# Mutations in a minibinder against a bacterial macro domain

The target is a bacterial macro domain-containing protein. Its binding site is made mostly of loops, which present a tryptophan, two arginines and a short glycine-rich stretch running into proline and isoleucine. All structures here are predicted, and every binding outcome is computed from their interfaces rather than measured.

Target sequence: MQTTSGKTKLCLVTGDIADQDTDAVVTAAHWRLNKGAGTDGTIHTKGGPKIYEECRQIGGCPIGDAVITTGGNLKARHVIHAVGPVWRTGNEDEPKLLASAYRRSLEVAVQHGLHTIAFPSISTGAFGYPIRLAAPVALRAIVEFLREEQHELEEVRMVLYTREDEKAYAVYAQALEQVLGSGGEGSL

Starting binder, a helical protein of 67 residues: DELERIMREFARKNKAIAIEKEGIDPNDKEALMDFLAEQVSSGGAKRKELAPHFTRVMEVAEEVVNQ

Co-folded model of the target and the binder:
């Protein structure tokens, strides 16, 4: 599924975040910047040790923020380590922190002169954020950034894996249609 | 110094909130640290003062949690 905001493509795709050929790939990181499981573990495994060596030098990242490292052996030149919230109660701060993690990742990419970025679904794995609640927050944050900020981004890619349930892609696709309809910007 | 005192007071207060109000197991040190990281990262007057010092605040917090 694809749409355009100004000159920027926003794409929903299935696949492995670690294999994307964008300038940066985003990983769903812990605030300690330690090596995680799931998609974060795959990024470190495929990217090699230089990614974590840089994470150690940085030392940590606040929840709702992002930092950048080398991409190591990945196709992507950089990894952006975005720290989303752990789902606890669904309080007002958790959606704000999730939106901030997406926005900060986009800001970091723009600040480093990058033009293409790929996101996983932040916080919806081990952090327990319900995907039906996370998808509209993520997509609204991305769409609002692309509309409201000055940037040179050419493509933002949301990468969702094709596990047998396929529900992540369908949930994100539905949320994107709702965000675009409520924002008044039509897909082409 | 004054900033270090503020960091320790913040960590002690939020450790107590985590246990007493959020029901976090006092022996689950990582859950306590995750709660504290969220509190440092959220908005607010005291949090605004501490946010530029995230790494140092979390080091102080770990000392408090391990006490």
């Amino acid at each position: 599924m694809q749409t355009t905001s100004g000159k920027t493509k926003l794409c929903l795709v299935t696949g492995d975040i670690a294999d994307q050929d964008t300038d940066a790939v985003v990983t769903a990181a812990h605030w300690r910047l330690n090596k995680g499981a799931g998609t974060d573990g795959t990024i470190h495994t495929k990217g090699g040790p230089k990614i974590y060596e840089e994470c150690r030098q940085i030392g940590g990242c606040p929840i709702g923020d992002a930092v950048i490292t080398t991409g190591g052996n990945l196709k992507a030149r950089h990894v952006i380590h975005a720290v989303g919230p752990v789902w606890r109660t669904g309080n007002e701060d958790e959606p704000k922190l999730l939106a901030s993690a997406y926005r900060r990742s986009l800001e970091v990419a723009v600040q480093h002169g990058l033009h293409t970025i790929a996101f996983p679904s932040i916080s919806t794995g081990a952090f327990g954020y319900p995907i039906r609640l996370a998808a509209p927050v993520a997509l609204r944050a991305i769409v609002e950034f692309l509309r409201e900020e000055q940037h040179e981004l050419e493509e933002v890619r949301m990468v969702l894996y094709t596990r047998e349930d396929e529900k992540a892609y369908a949930v994100y696709a539905q949320a994107l249609e709702q965000v675009l309809g409520s924002g008044g910007e039509g897909s082409l | 110094d004054e900033l270090e005192r503020i960091m320790r007071e913040f960590a002690r207060k939020n450790k107590a909130i985590a246990i007493e109000k959020e029901g976090i197991d006092p022996n689950d040190k990582e859950a306590l640290m995750d709660f504290l990281a969220e509190q440092v990262s959220s908005g607010g007057a005291k949090r605004k003062e501490l946010a530029p010092h995230f790494t140092r605040v979390m080091e102080v917090a770990e000392e408090v949690v391990n006490q």

The binder meets the target through its second and third helices. Binder residues M33, A37, F54 and M58 surround target W31, with F54 also reaching target C61 and P62. Binder D34 hydrogen-bonds to target H30 and W31, and binder S41 to the backbone of target I63. Binder E30 and E62 both form salt bridges with target R32. Each candidate carries mutations in the binder and is compared with the reference, the best design so far.

1. F35E, A37V and E38I, all in helix 2, reduce predicted binding. E35 trades packing against target R88 for a salt bridge, V37 reaches target I63 as well as W31, and I38 removes a negative charge near target E94. These look reasonable, and binder F54 also gains target G60, but binder D34 loses its hydrogen bond to target H30. That loss may outweigh the gains, although no single mutation can be blamed.

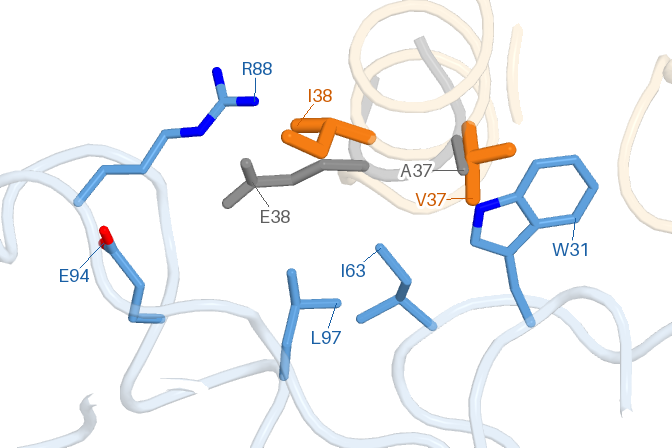
E38I and A37V near target W31, I63, R88 and E94, with old side chains in gray, new ones in orange and target residues in blue. The close-ups each come from a single predicted structure, whose polar contacts are dashed; the text counts only contacts that most of the models share.

2. E38N leaves predicted binding essentially unchanged. The neutral amide removes the like-charge pairing with target E94 but only grazes target I63 and L97. Relieving that repulsion seems to be worth little by itself, and the starting design remains the reference.

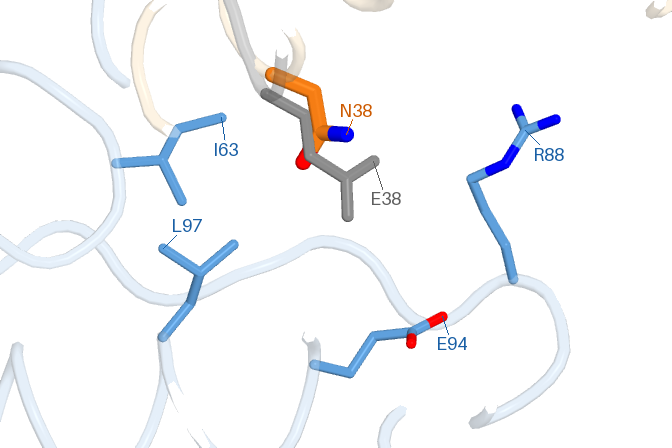
E38N among target I63, R88, E94 and L97.

3. With E22W, A37I and S41T, predicted binding is greatly reduced, and the binder can no longer be placed reliably. In the reference, E22 of helix 1 only brushes target T89, whereas A37 and S41 sit directly against target W31 and I63. Beta-branched side chains may crowd those two close contacts, but there is no dependable structure to confirm it.

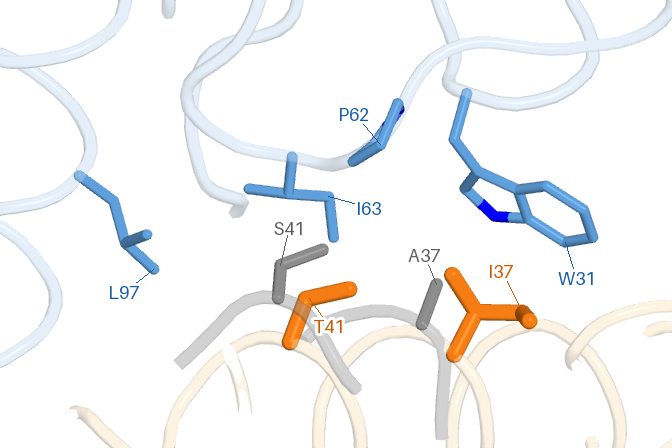
S41T and A37I beside target W31, P62 and I63.

4. E30R, F54Y and E62L sharply reduce predicted binding, leaving no trustworthy model of the complex. Both acidic partners of target R32 are gone, one replaced by a positive charge. Tyrosine also adds a hydroxyl where F54 lies against target W31, C61 and P62. Either the electrostatics or the packing could be responsible.

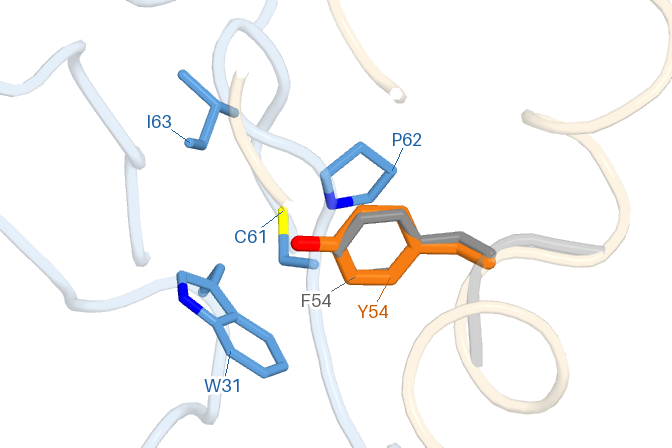
F54Y with target W31, C61, P62 and I63.

5. T55V, in helix 3, improves predicted binding. The threonine has no consistent target contact, while valine rests against target G59 and G60. Glycines leave their backbone exposed, and exchanging a hydroxyl for a methyl plausibly suits that flat surface. Elsewhere, binder F54 gains target G60, and binder E38 settles against target I63 and is no longer close to target E94. This candidate becomes the reference.

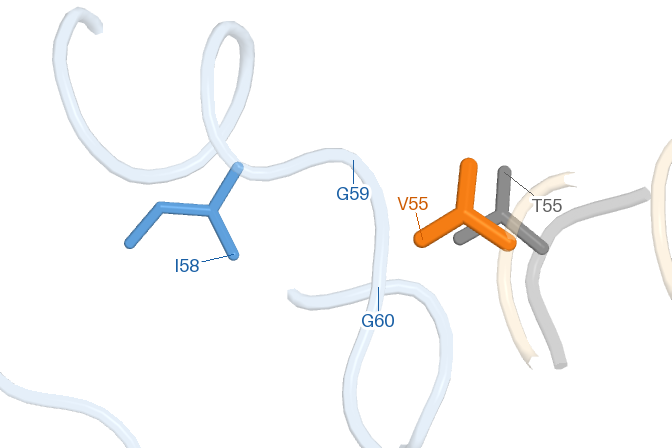
T55V next to target I58, G59 and G60.

6. Combining D34N, A37Y and F54Y greatly reduces predicted binding, and the binder's position becomes uncertain. All three original residues touch target W31. The candidate neutralizes the carboxylate that hydrogen-bonds to it and to target H30, while enlarging two packing residues, so weaker hydrogen bonding and crowding are both plausible causes.

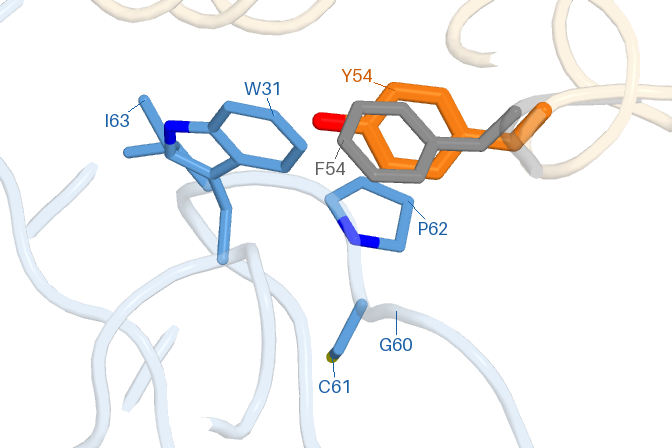
F54Y, with the variant laid onto the earlier design's pose, near target W31, G60, C61 and P62.

7. For E30N, M33W and S41F, predicted binding is again much reduced, with no reliable docking. The mutations remove one charged partner of target R32, put a bulky indole where methionine meets target W31, and delete the hydroxyl that bonds to the backbone of target I63. Their separate costs cannot be resolved here.

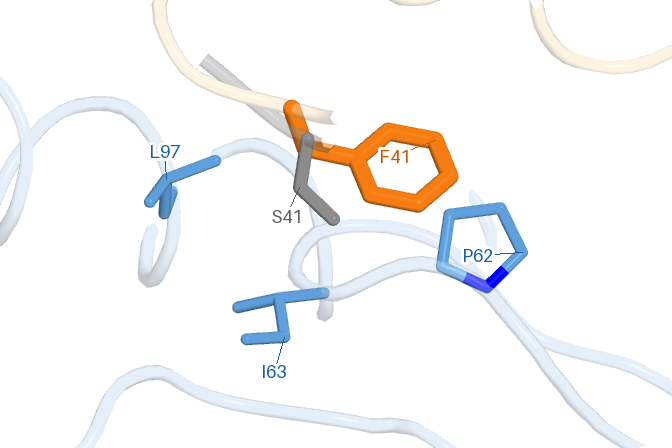
S41F, superimposed on the earlier design's pose, beside target P62, I63 and L97.

8. E30D, S42N and F54I reduce predicted binding severely, and no convincing complex emerges. Aspartate keeps the charge but has less reach toward target R32, and isoleucine lacks the broad ring that spans target W31, G60, C61 and P62. S42 only skims target D93, making it a less obvious suspect. Conserving charge or hydrophobicity may not be enough when shape changes.

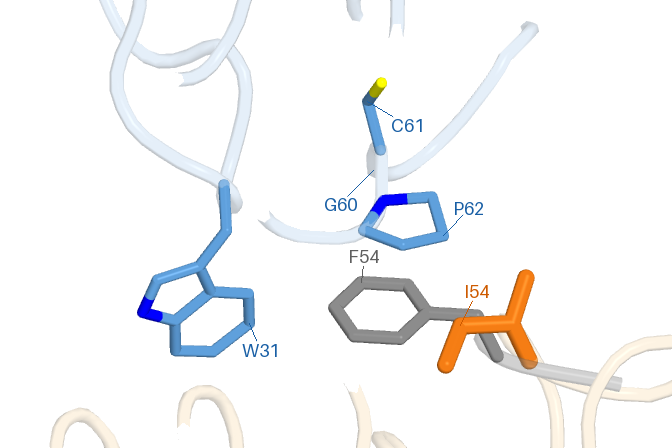
F54I, placed on the earlier design's pose, with target W31, G60, C61 and P62.

9. S41M alone greatly reduces predicted binding and leaves the binding mode unresolved. Serine fits against target I63 and hydrogen-bonds to its backbone. Methionine cannot replace that bond, and probably needs more room than this close approach of helix and loop allows.

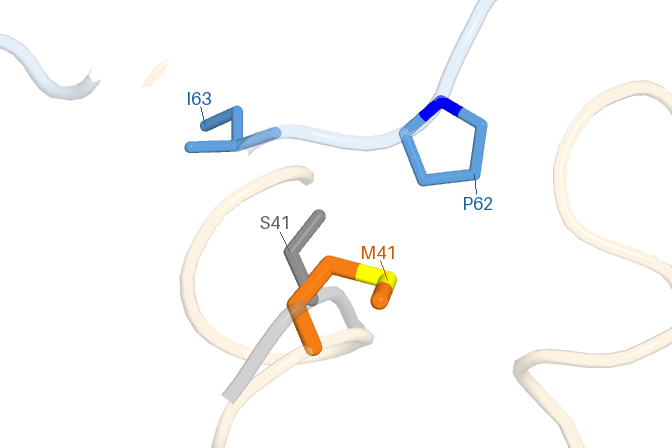
S41M alongside target P62 and I63.

10. With E62L, predicted binding is reduced. The helix 3 glutamate forms a salt bridge with target R32, whereas leucine finds no lasting partner. Binder E30 is still present, so the result suggests that one carboxylate serves this arginine less well than two.

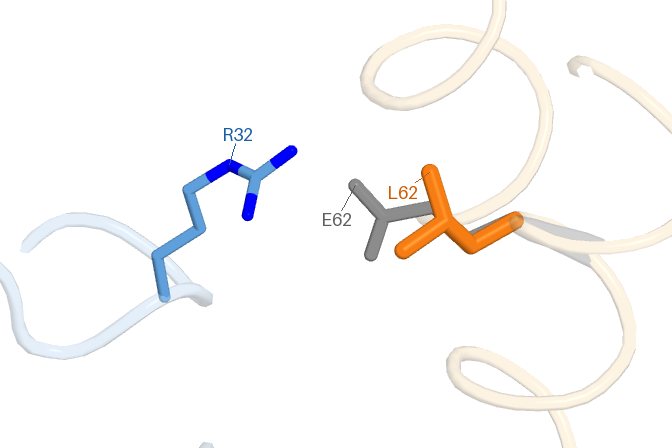
E62L and target R32.

11. A37Y by itself causes a large reduction in predicted binding, with no well-defined placement of the binder. The alanine methyl lies directly against target W31, where a phenol ring probably cannot fit. This mutation could therefore account for candidate 6, though that does not clear the other two made there.

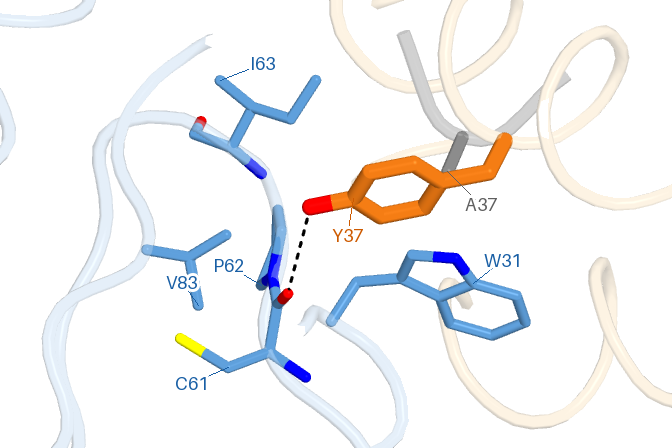
A37Y among target W31, C61, P62, I63 and V83.

12. E9A, S42K and G44I together improve predicted binding. In helix 2, G44 has no persistent target contact, but isoleucine packs against target P62, and binder S41 now touches that proline too. Position 9 in helix 1 stays out of the interface, and K42, like the serine, only brushes target D93. Hydrophobic cover for the proline is the likeliest explanation, perhaps helped by replacing a flexible glycine in a helix, but G44I is not tested alone. All three mutations join T55V in the new reference.

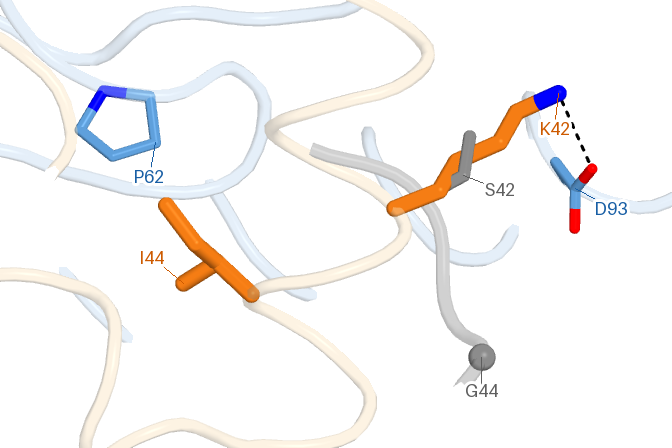
S42K and G44I near target P62 and D93.

13. S41E strongly reduces predicted binding, and the complex cannot be modelled with confidence. The serine it replaces lies against target P62 and I63 and bonds to the I63 backbone. Burying a charge there may be costly, but since neutral methionine fares similarly, extra length and loss of the hydroxyl are the simpler shared explanation.

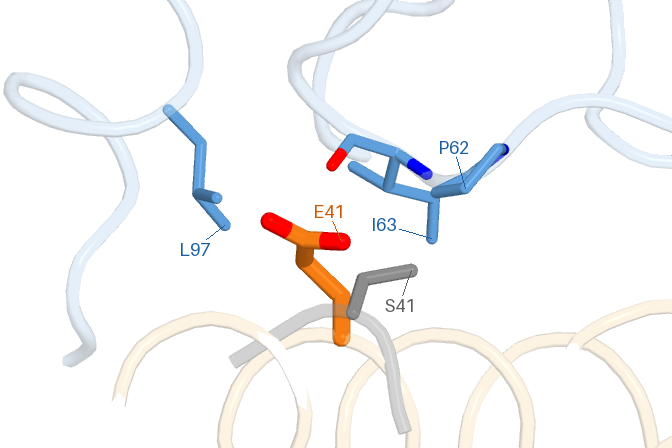
S41E with target P62, I63 and L97.

14. After I6L, R12E and K42Y, predicted binding is about the same. The two helix 1 positions make no regular target contact before or after. Tyrosine lies against target D93 and L97, where lysine only grazes D93, yet the added contact brings no net benefit, for reasons the contacts do not reveal. These mutations are not kept.

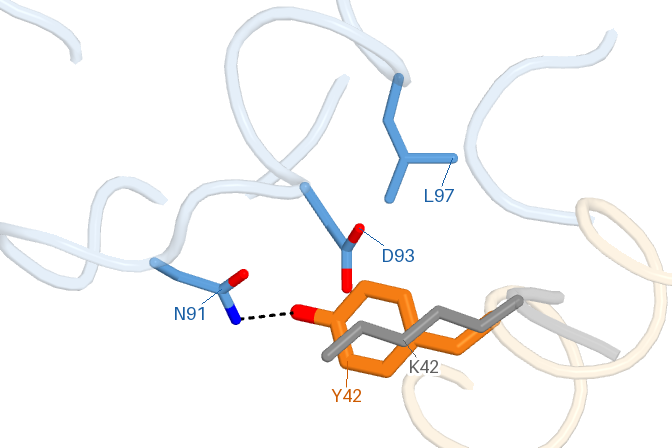
K42Y beside target N91, D93 and L97.

15. D34G reduces predicted binding. The hydrogen bonds to target H30 and W31 disappear, and glycine retains only a glancing contact with W31. Binder E38 gains packing against target R88, evidently without making up the difference. The lost bonds are the likely cause, and glycine may also loosen helix 2.

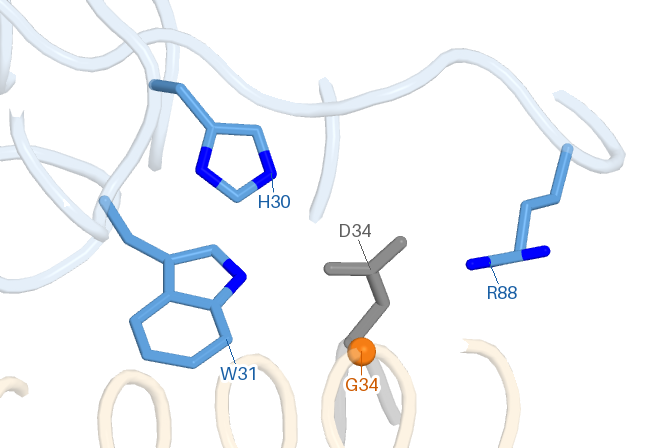
D34G near target H30, W31 and R88.

16. E38R leaves predicted binding effectively unchanged. In the reference, E38 lies against target I63 and forms a salt bridge with target R88. Arginine keeps the I63 contact and packs alongside R88 despite their like charges. Added packing may offset the lost attraction, or charge may matter little here, as E38N also suggests. The reference keeps its glutamate.

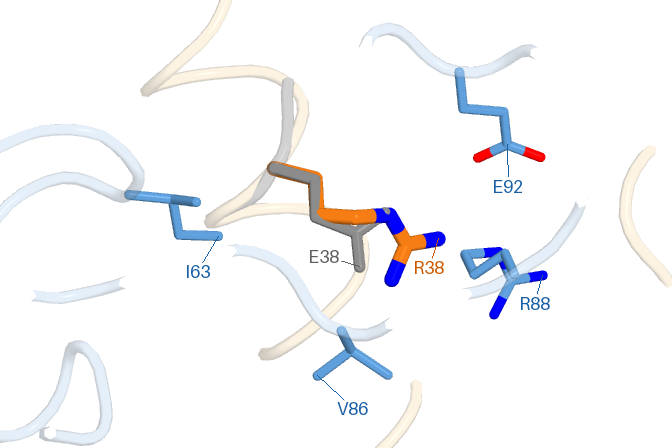
E38R among target I63, V86, R88 and E92.

17. M33E, D34M and I44M greatly reduce predicted binding. E33 gains a salt bridge with target R32 but gives up the methionine's packing on target W31. M34 touches target H30, W31 and V86 without the aspartate's hydrogen bonds, while M44 still covers target P62. Exchanging the nonpolar and acidic roles around W31 seems the most likely problem, although the mutations are not separated.

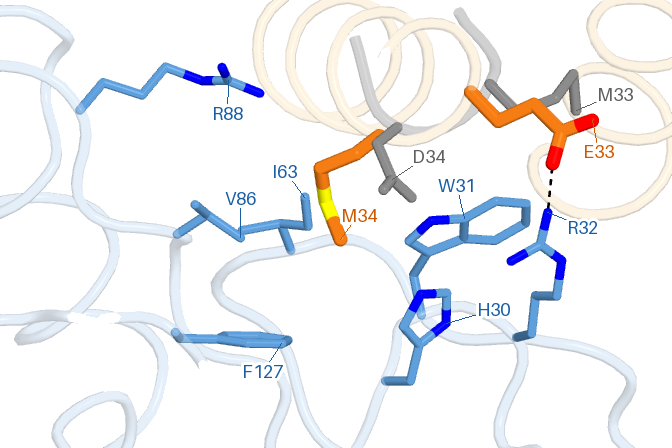
D34M and M33E with target H30, W31, R32 and V86.

18. With D34G, A37F and E62R, predicted binding is heavily reduced and no dependable arrangement is found. D34G, already unfavorable alone, removes the hydrogen-bonding group that meets target H30 and W31. Phenylalanine probably crowds that tryptophan much as tyrosine would, and R62 puts a positive charge where glutamate pairs with target R32.

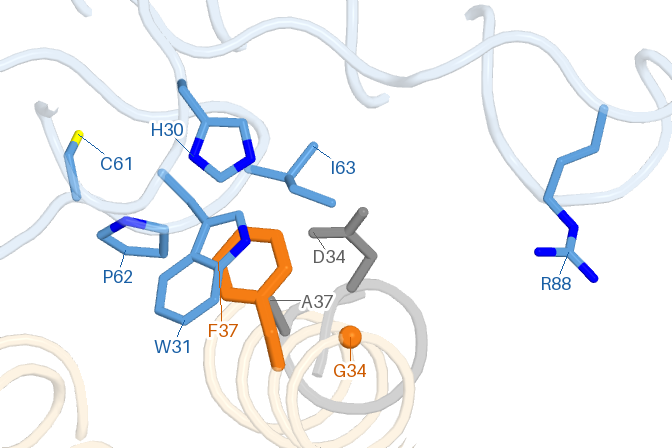
A37F and D34G beside target H30, W31, P62 and I63.

The best design overall is candidate 12, which carries E9A, S42K, G44I and T55V. Its predicted binding is greatly improved over the start, and its interface is modelled with confidence.

Final binder sequence: DELERIMRAFARKNKAIAIEKEGIDPNDKEALMDFLAEQVSKGIAKRKELAPHFVRVMEVAEEVVNQ

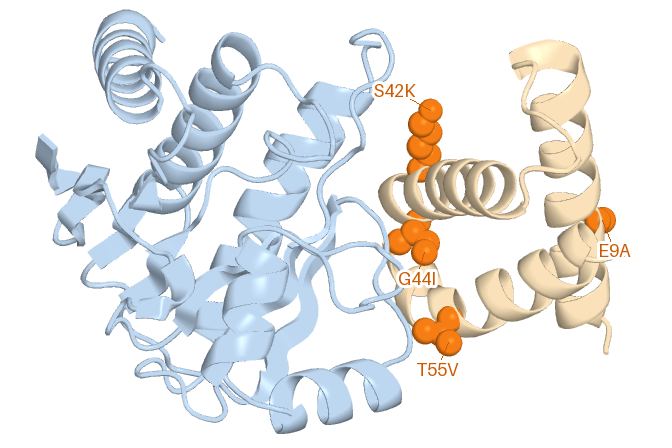
The whole final complex, with the target in pale blue, the binder in pale orange and side chains that differ from the start as orange spheres.

The predictions favor a binder that encloses target W31 with closely fitting nonpolar side chains: methionines at 33 and 58, phenylalanine at 54 and a small alanine at 37. Of these, only position 37 is tested alone, and M58 is never varied. They also favor extending the nonpolar surface along the neighboring target loop, with binder V55 on target G59 and G60 and, less certainly, binder I44 on target P62.

Around that core, the favored polar groups are specific: binder D34 for target H30 and W31, a small serine at 41 for the backbone of target I63, and glutamates at 62 and probably 30 for target R32. Binder positions 38 and 42 appear tolerant, as do 6, 9 and 12 in helix 1. The changes to avoid, according to the predictions, are bulky residues at 37 or 41, loss of the hydrogen bonds at 34, and removal or reversal of the negative charges facing target R32.